Editing a nanobody against a translation elongation factor-like protein

A phenylalanine on one strand of the target is the landmark of this site, the point where all three binding loops of a nanobody meet. The target is a translation elongation factor-like protein from the Patescibacteria group, possibly a single domain of it. Every structure and every effect on binding described here is computed, and none is measured.

Target sequence: MLEIKDRKMTYQKVGKVVHFFDKILVAVIEATDGAIKVGDMVRIGEEGTGVEQKVESMQVEHAQVDGVAKGKEAALKVTAAVKTGDVVYKVKE

Starting nanobody: QVQLVESGGGLVQAGGSLRLSCAASGYLGDDSNIGWYRQAPGKERELVAGIGLYRGRTYYADSVKGRFTISRDNAKNTVYLQMNSLKPEDTAVYYCAARYVMAPEPDYWGQGTQVTVSS

Computed backbone of the complex, before any changes:
């Protein structure tokens, strides 16, 4: 079977970047619209220019966590620079 | 480069109190967390309390919640650990350490200060 069809990526807004530590590539994310969990695929920022990555780890304060509930904040390691105000989308396949 | 120097350790009776200080020299940005770790003889070093420099959020291990309080004095570049209701099992060398947010381990460690709680 050939894999020649376009893959359709559905994106759901789940939160926004509220702070970015640029030296260590860590974003603080507020889950304004939905939960975010380790293992989710996310896009941070606009289509085409945003950072798309798997959530490999998250921390709340000083503890590693499996996710962040709606209305809460967590730190997330990012693979490239992001900006405060960037919208975080969860990728659905 | 950051140096961390602990002070305030000593011998205290069970039920007593001590206040540890961690004076930092050099620059620690808001991308860092300061933690107190302890190591009893024959045991692994454990994080007992931490404070983030960005928003000042605190963390406490279950074994010390309600008894220990971590705080920061930005003007003195110093982090404190107030230890109340001390128990013999709190006996350990206490270390101050600095860790970048989300780093798996601290990048900077102090030399440690001994706390001994007698029954």
């Amino acid at each position: 079977m050939l894999e020649i069809k376009d893959r359709k990526m559905t994106y759901q807004k789940v939160g926004k970047v509220v702070h970015f530590f640029d030296k260590i590539l860590v974003a603080v994310i507020e889950a304004t619209d939905g939960a975010i969990k380790v293992g989710d695929m996310v896009r941070i920022g606009e289509e085409g220019t945003g950072v798309e990555q798997k959530v490999e780890s998250m921390q709340v304060e000083h503890a590693q966590v499996d996710g962040v509930a709606k209305g809460k904040e967590a730190a997330l390691k990012v693979t490239a620079a992001v900006k405060t105000g960037d919208v975080v989308y969860k990728v659905k396949e | 480069q950051v140096q961390l120097v602990e002070s305030g350790g000593g011998l205290v009776q069970a039920g007593g109190s001590l206040r540890l200080s961690c004076a930092a020299s050099g620059y620690l940005g808001d991308d860092s967390n300061i933690g107190w770790y302890r190591q009893a003889p024959g045991k692994e070093r454990e994080l007992v309390a931490g404070i983030g420099l960005y928003r000042g959020r605190t963390y406490y291990a279950d074994s010390v919640k309600g008894r220990f309080t971590i705080s920061r004095d930005n003007a003195k570049n110093t982090v404190y650990l107030q230890m109340n209701s001390l128990k013999p099992e709190d006996t350990a060398v206490y270390y101050c350490a600095a860790r970048y947010v989300m780093a798996p381990e601290p990048d900077y460690w102090g030399q440690g200060t001994q706390v001994t709680v007698s029954s």

Numbering runs sequentially along each chain, not by an antibody scheme. The landmark is target Phe21, touched by the nanobody's Asp31 in CDR1, Tyr54 in CDR2 and Val101 in CDR3. Elsewhere, CDR2 reaches target Glu61, His62 and Glu73. Every edit is to the nanobody, and each variant is compared with the reference, the best design so far, which at first is the starting sequence.

With phenylalanine in place of Gly52 in CDR2, predicted affinity decreases. The glycine only grazes target His62, and the variant has no reliable pose. A large ring may not fit where there was no side chain.

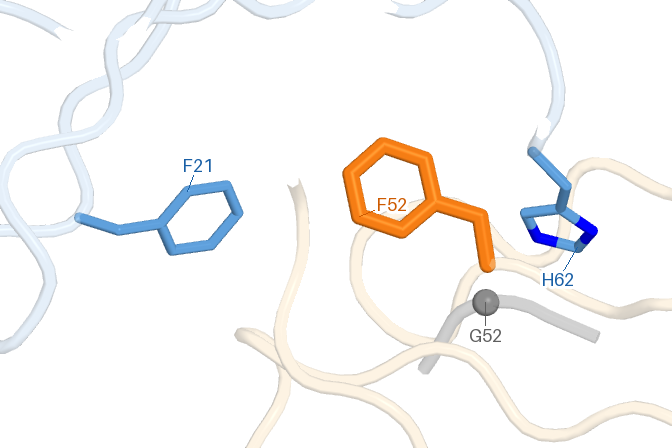
Phenylalanine in place of Gly52 near target Phe21 and His62, with old side chains gray, new ones orange and target residues blue. In every panel, a dashed line is a polar contact in that particular model; the text follows the consensus of the predictions, so the two can differ.

Threonine in place of Tyr54 lowers predicted affinity. The tyrosine lies against target His19 and Phe21, and with threonine the complex cannot be modelled confidently. A short, branched side chain may be a poor substitute against those rings.

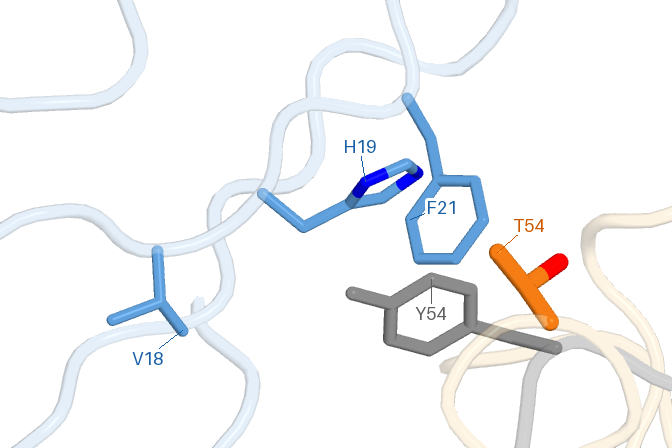
Threonine in place of Tyr54, with target Val18, His19 and Phe21.

The next variant has arginine in place of Val101, and predicted affinity decreases. Valine offers target Phe21 a compact, nonpolar surface. The long, charged arginine yields no dependable pose, perhaps because it is hard to accommodate there.

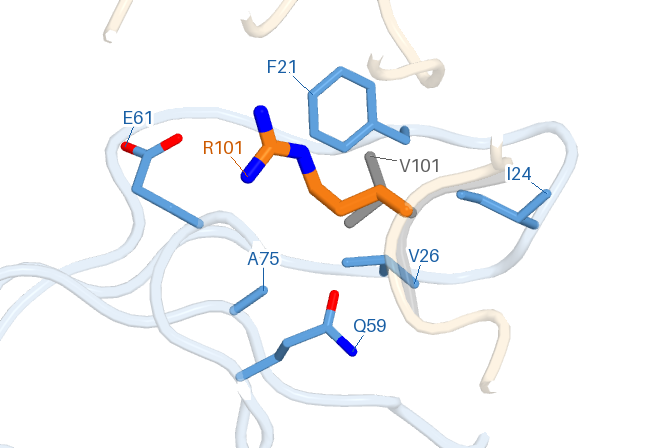
Arginine in place of Val101, with target Phe21, Ile24, Val26, Gln59, Glu61 and Ala75.

Tyrosine in place of Arg55 in CDR2 decreases predicted affinity. The arginine forms a salt bridge with target Glu73, which a neutral ring cannot do. The variant's placement is uncertain, but losing that charge pair is a likely cause.

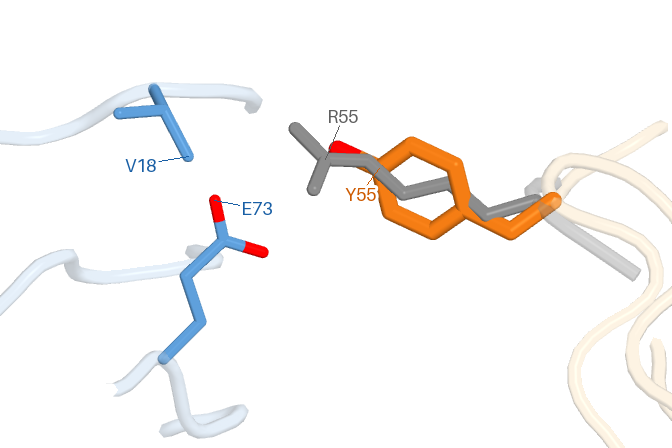
Tyrosine in place of Arg55, laid onto the reference pose, with target Val18 and Glu73.

Serine in place of Tyr54, together with methionine in place of Tyr100 in CDR3, leaves predicted affinity about the same. Serine still touches target Phe21 and hydrogen-bonds to His19, which the nanobody's Arg55 now also contacts. Methionine meets target Ile24 as tyrosine did. The new contacts may offset the lost ring at position 54, though the two edits cannot be separated.

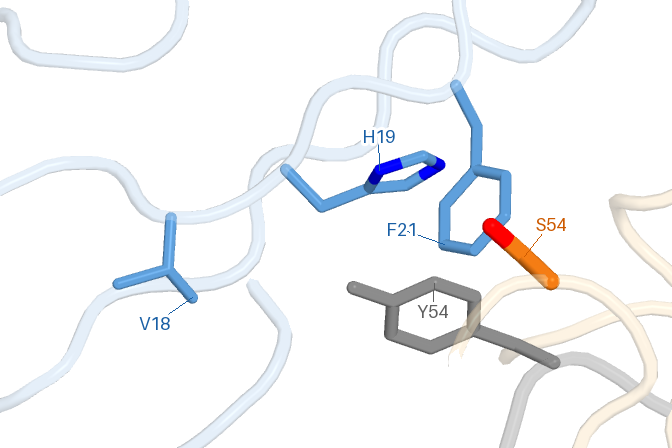
Serine in place of Tyr54, with target Val18, His19 and Phe21.

When lysine in place of Ile51 in CDR2 is paired with leucine in place of Arg55, predicted affinity decreases. Ile51 only skims target His62, whereas Arg55 pairs with target Glu73. No trustworthy pose emerges. The missing salt bridge is again a suspect, but lysine may contribute.

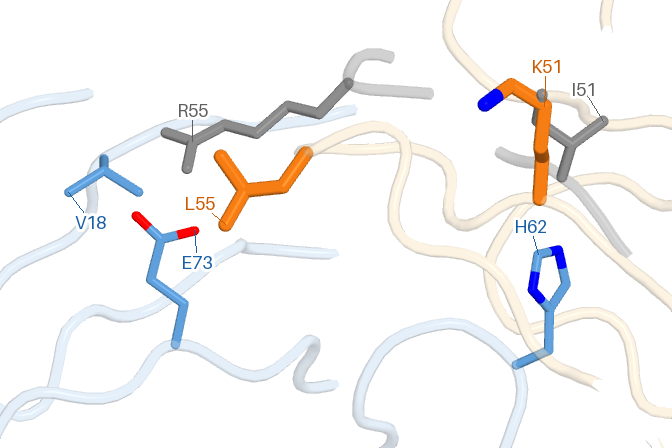
Leucine in place of Arg55 and lysine in place of Ile51, laid onto the reference pose, with target Val18, His62 and Glu73.

Isoleucine in place of Thr58 in CDR2 makes little difference to predicted affinity. Both side chains hardly reach target Glu61, so the extra nonpolar surface probably has nothing to cover.

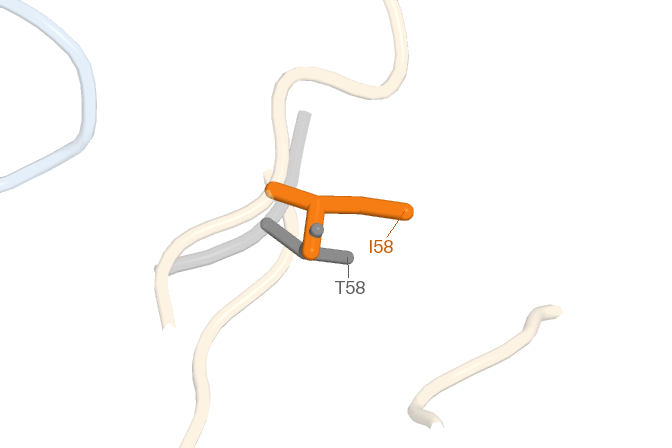
Isoleucine in place of Thr58, with no target residue close enough to be drawn.

With phenylalanine in place of Met102 in CDR3, predicted affinity decreases. Methionine nestles among target Val26, Ser57, Met58, Gln59, Ala75, Leu76 and Lys77, and the variant has no convincing pose. A flexible chain can presumably follow this surface in a way a rigid ring cannot.

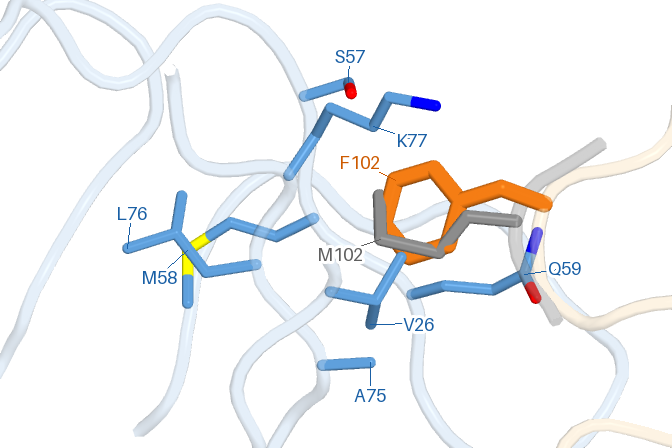
Phenylalanine in place of Met102, with target Val26, Ser57, Met58, Gln59, Ala75, Leu76 and Lys77.

Phenylalanine in place of Tyr54 keeps predicted affinity level. The ring still rests on target His19 and Phe21, suggesting that the tyrosine's hydroxyl adds little.

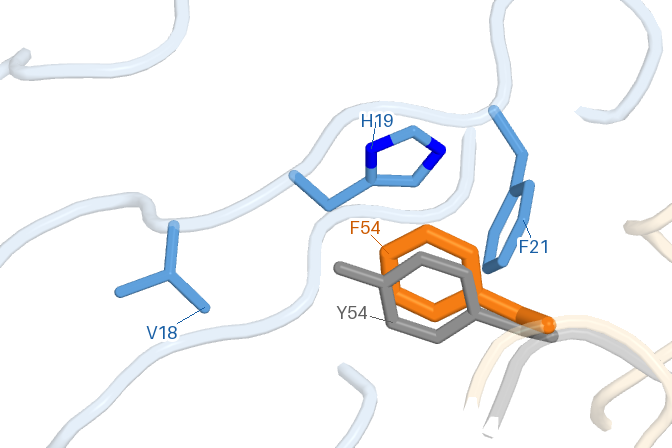
Phenylalanine in place of Tyr54, with target Val18, His19 and Phe21.

For asparagine in place of Tyr59 in CDR2, predicted affinity is essentially unchanged. Asparagine takes over the contact with target His62, although the nanobody's Asn33 no longer packs against that histidine.

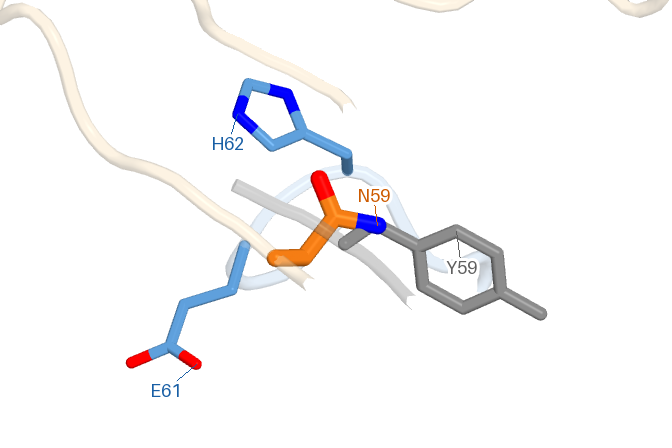
Asparagine in place of Tyr59, with target Glu61 and His62.

Glutamine in place of Tyr59 has no clear effect on predicted affinity. It too stays against target His62, so this contact does not seem to need an aromatic ring.

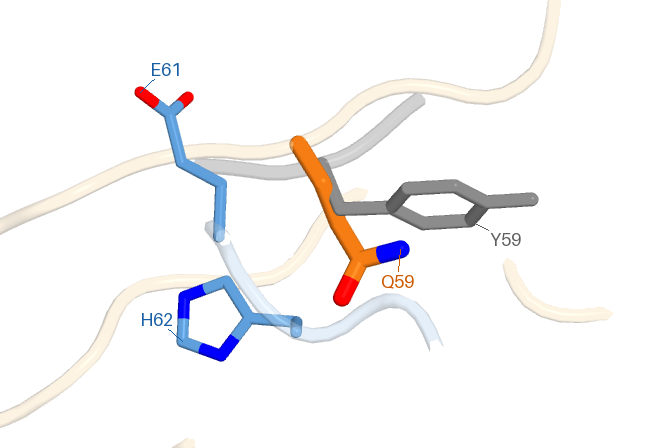
Glutamine in place of Tyr59, with target Glu61 and His62.

A variant combines phenylalanine in place of Asp30 in CDR1 with asparagine in place of Tyr54, and predicted affinity decreases. In the reference, Asp30 brushes target His19 and Phe21, while Tyr54 lies against them. The variant cannot be placed reliably, and either edit could be responsible.

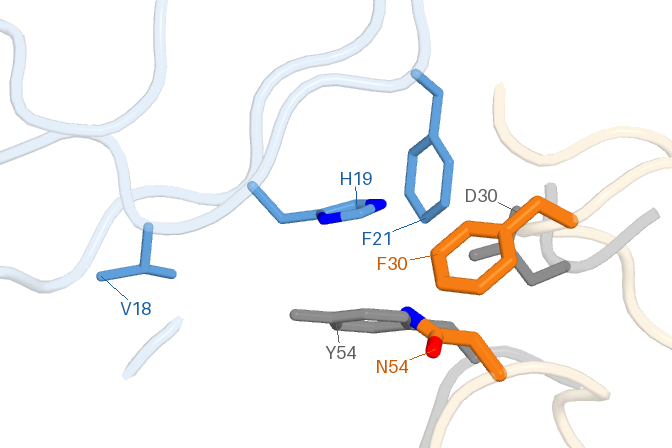
Asparagine in place of Tyr54 and phenylalanine in place of Asp30, laid onto the reference pose, with target Val18, His19 and Phe21.

With histidine in place of Ile51, predicted affinity holds steady. Old and new residues make only glancing contact with target His62. None of the edits so far is carried forward.

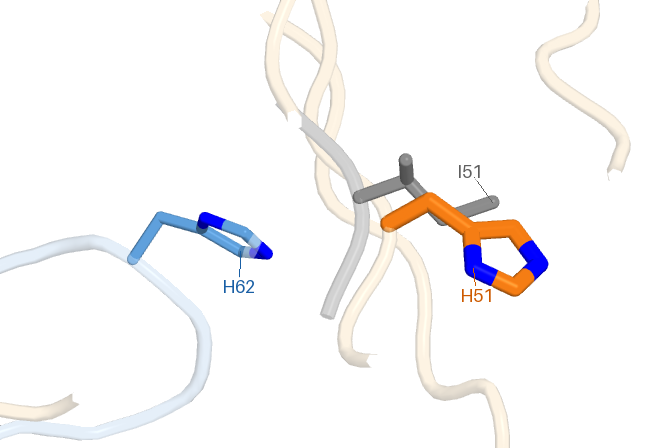
Histidine in place of Ile51, with target His62.

Tryptophan in place of Tyr54 increases predicted affinity. Its double ring keeps the contacts with target His19 and Phe21 and extends to Val28. Covering more nonpolar surface probably explains the gain, which the smaller phenylalanine did not deliver. This variant becomes the reference.

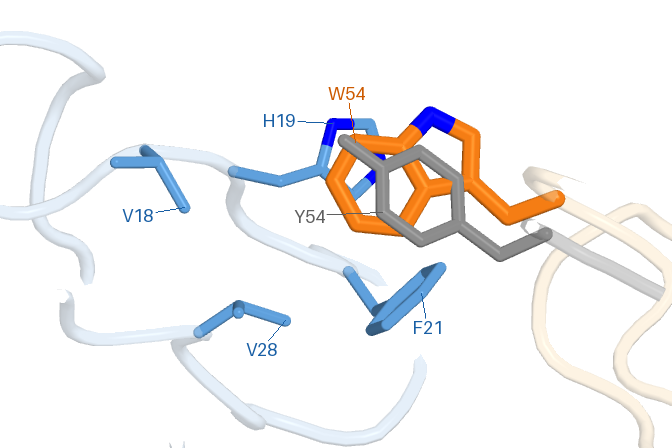
Tryptophan in place of Tyr54, with target Val18, His19, Phe21 and Val28.

With serine in place of Gly52 and glycine in place of Met102, predicted affinity decreases sharply. No credible pose remains. Glycine removes the side chain that spanned the target from Val26 to Lys77, and serine adds bulk near target His62. Both could hurt, and their shares are unknown.

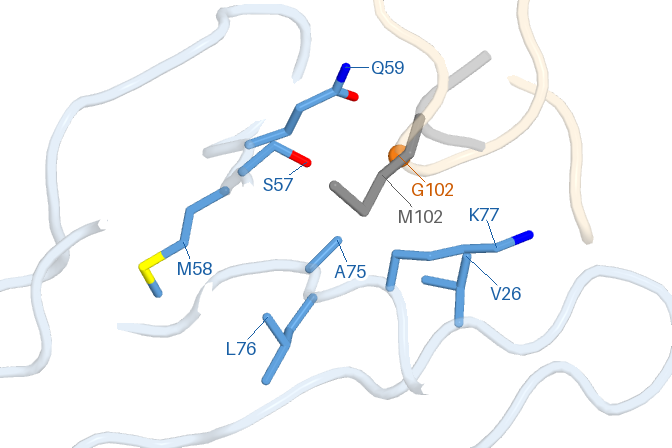
Glycine in place of Met102, with target Val26, Ser57, Met58, Gln59, Ala75, Leu76 and Lys77.

Alanine in place of Gly52 lowers predicted affinity. Like glycine, it scarcely touches target His62, so the contacts do not explain the loss. Since every replacement tried here comes with a decrease, the loop may need glycine's small size or backbone freedom.

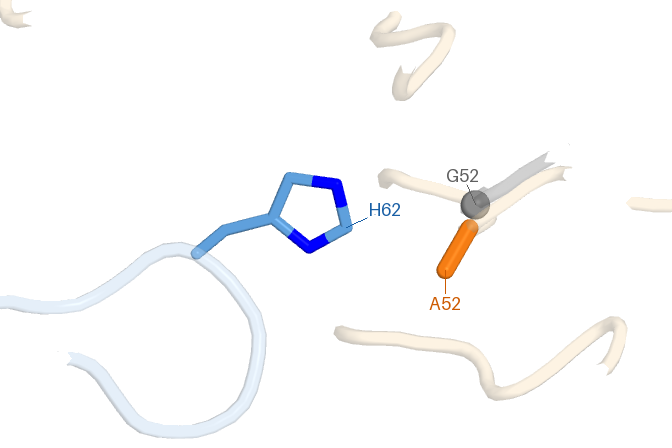
Alanine in place of Gly52, with target His62.

Arginine in place of Ser32 in CDR1 comes with threonine in place of Arg99 in CDR3, and predicted affinity increases. Position 32 has no lasting target contact before or after, and threonine gives up the arginine's hydrogen bond to the backbone of target His62. The contacts do not account for the gain, and neither edit can be credited alone. Both join Trp54 in the new reference.

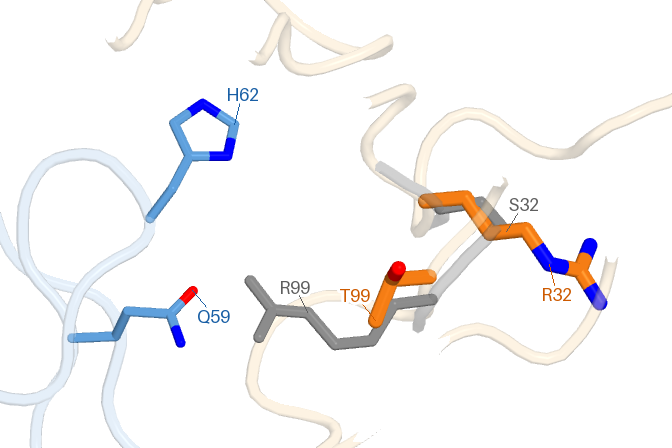
Threonine in place of Arg99 and arginine in place of Ser32, with target Gln59 and His62.

With glutamate in place of Asn33 in CDR1, predicted affinity increases. In the reference, the asparagine both packs against target His62 and hydrogen-bonds to it. Glutamate retains only the hydrogen bond, while the nanobody's Tyr59 gains one to the same histidine. A carboxylate is a strong acceptor, and better polar pairing around His62 may be the reason. The edit is carried into the reference.

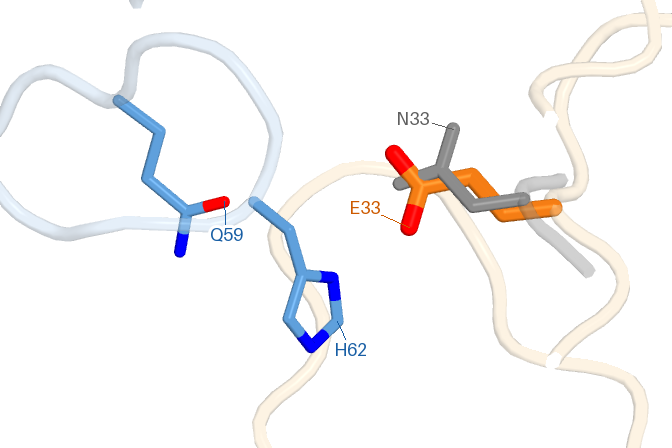
Glutamate in place of Asn33, with target Gln59 and His62.

Valine in place of Asp30 decreases predicted affinity. Aspartate lightly touches target His19 and Phe21, and valine only Phe21. Such faint contacts explain little, though the loop may prefer a polar residue here. The reference stays as it is.

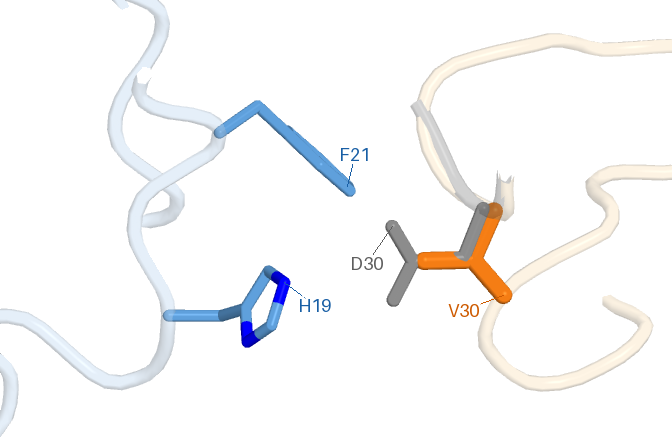
Valine in place of Asp30, with target His19 and Phe21.

The best design overall carries Arg32, Glu33, Trp54 and Thr99. Its predicted affinity is far higher than that of the starting nanobody, and its interface is modelled with confidence.

Final nanobody: QVQLVESGGGLVQAGGSLRLSCAASGYLGDDREIGWYRQAPGKERELVAGIGLWRGRTYYADSVKGRFTISRDNAKNTVYLQMNSLKPEDTAVYYCAATYVMAPEPDYWGQGTQVTVSS

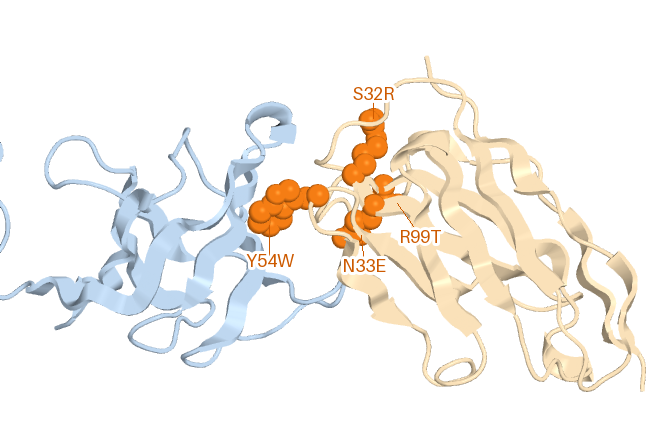
The whole final complex, with the target pale blue, the nanobody pale orange and side chains that differ from the start as orange spheres.

Against this target, the predictions favor broad nonpolar coverage around Phe21. Tryptophan does best at nanobody position 54, covering target Val18, His19, Phe21 and Val28 in the final model. The nanobody's Val101 and Asp31 also meet Phe21, while Asp31 and Tyr100 meet target Ile24. At position 102, flexible methionine is favored for the surface formed by target Val26, Ser57 to Gln59 and Ala75 to Lys77.

The polar side of the site calls for matching partners. The nanobody's Arg55 and Arg57 form salt bridges with target Glu73, and its Glu33 and Tyr59 hydrogen-bond to target His62, with framework Leu47 alongside. Arg32 and Thr99 are favored as a pair, for reasons that remain unclear. Positions 51, 58 and 59 tolerated the single edits tried, though only in the starting design.

The predictions argue against replacing the nanobody's Gly52, removing the positive charge at 55, or introducing arginine at 101, phenylalanine at 102, threonine at 54 or valine at 30.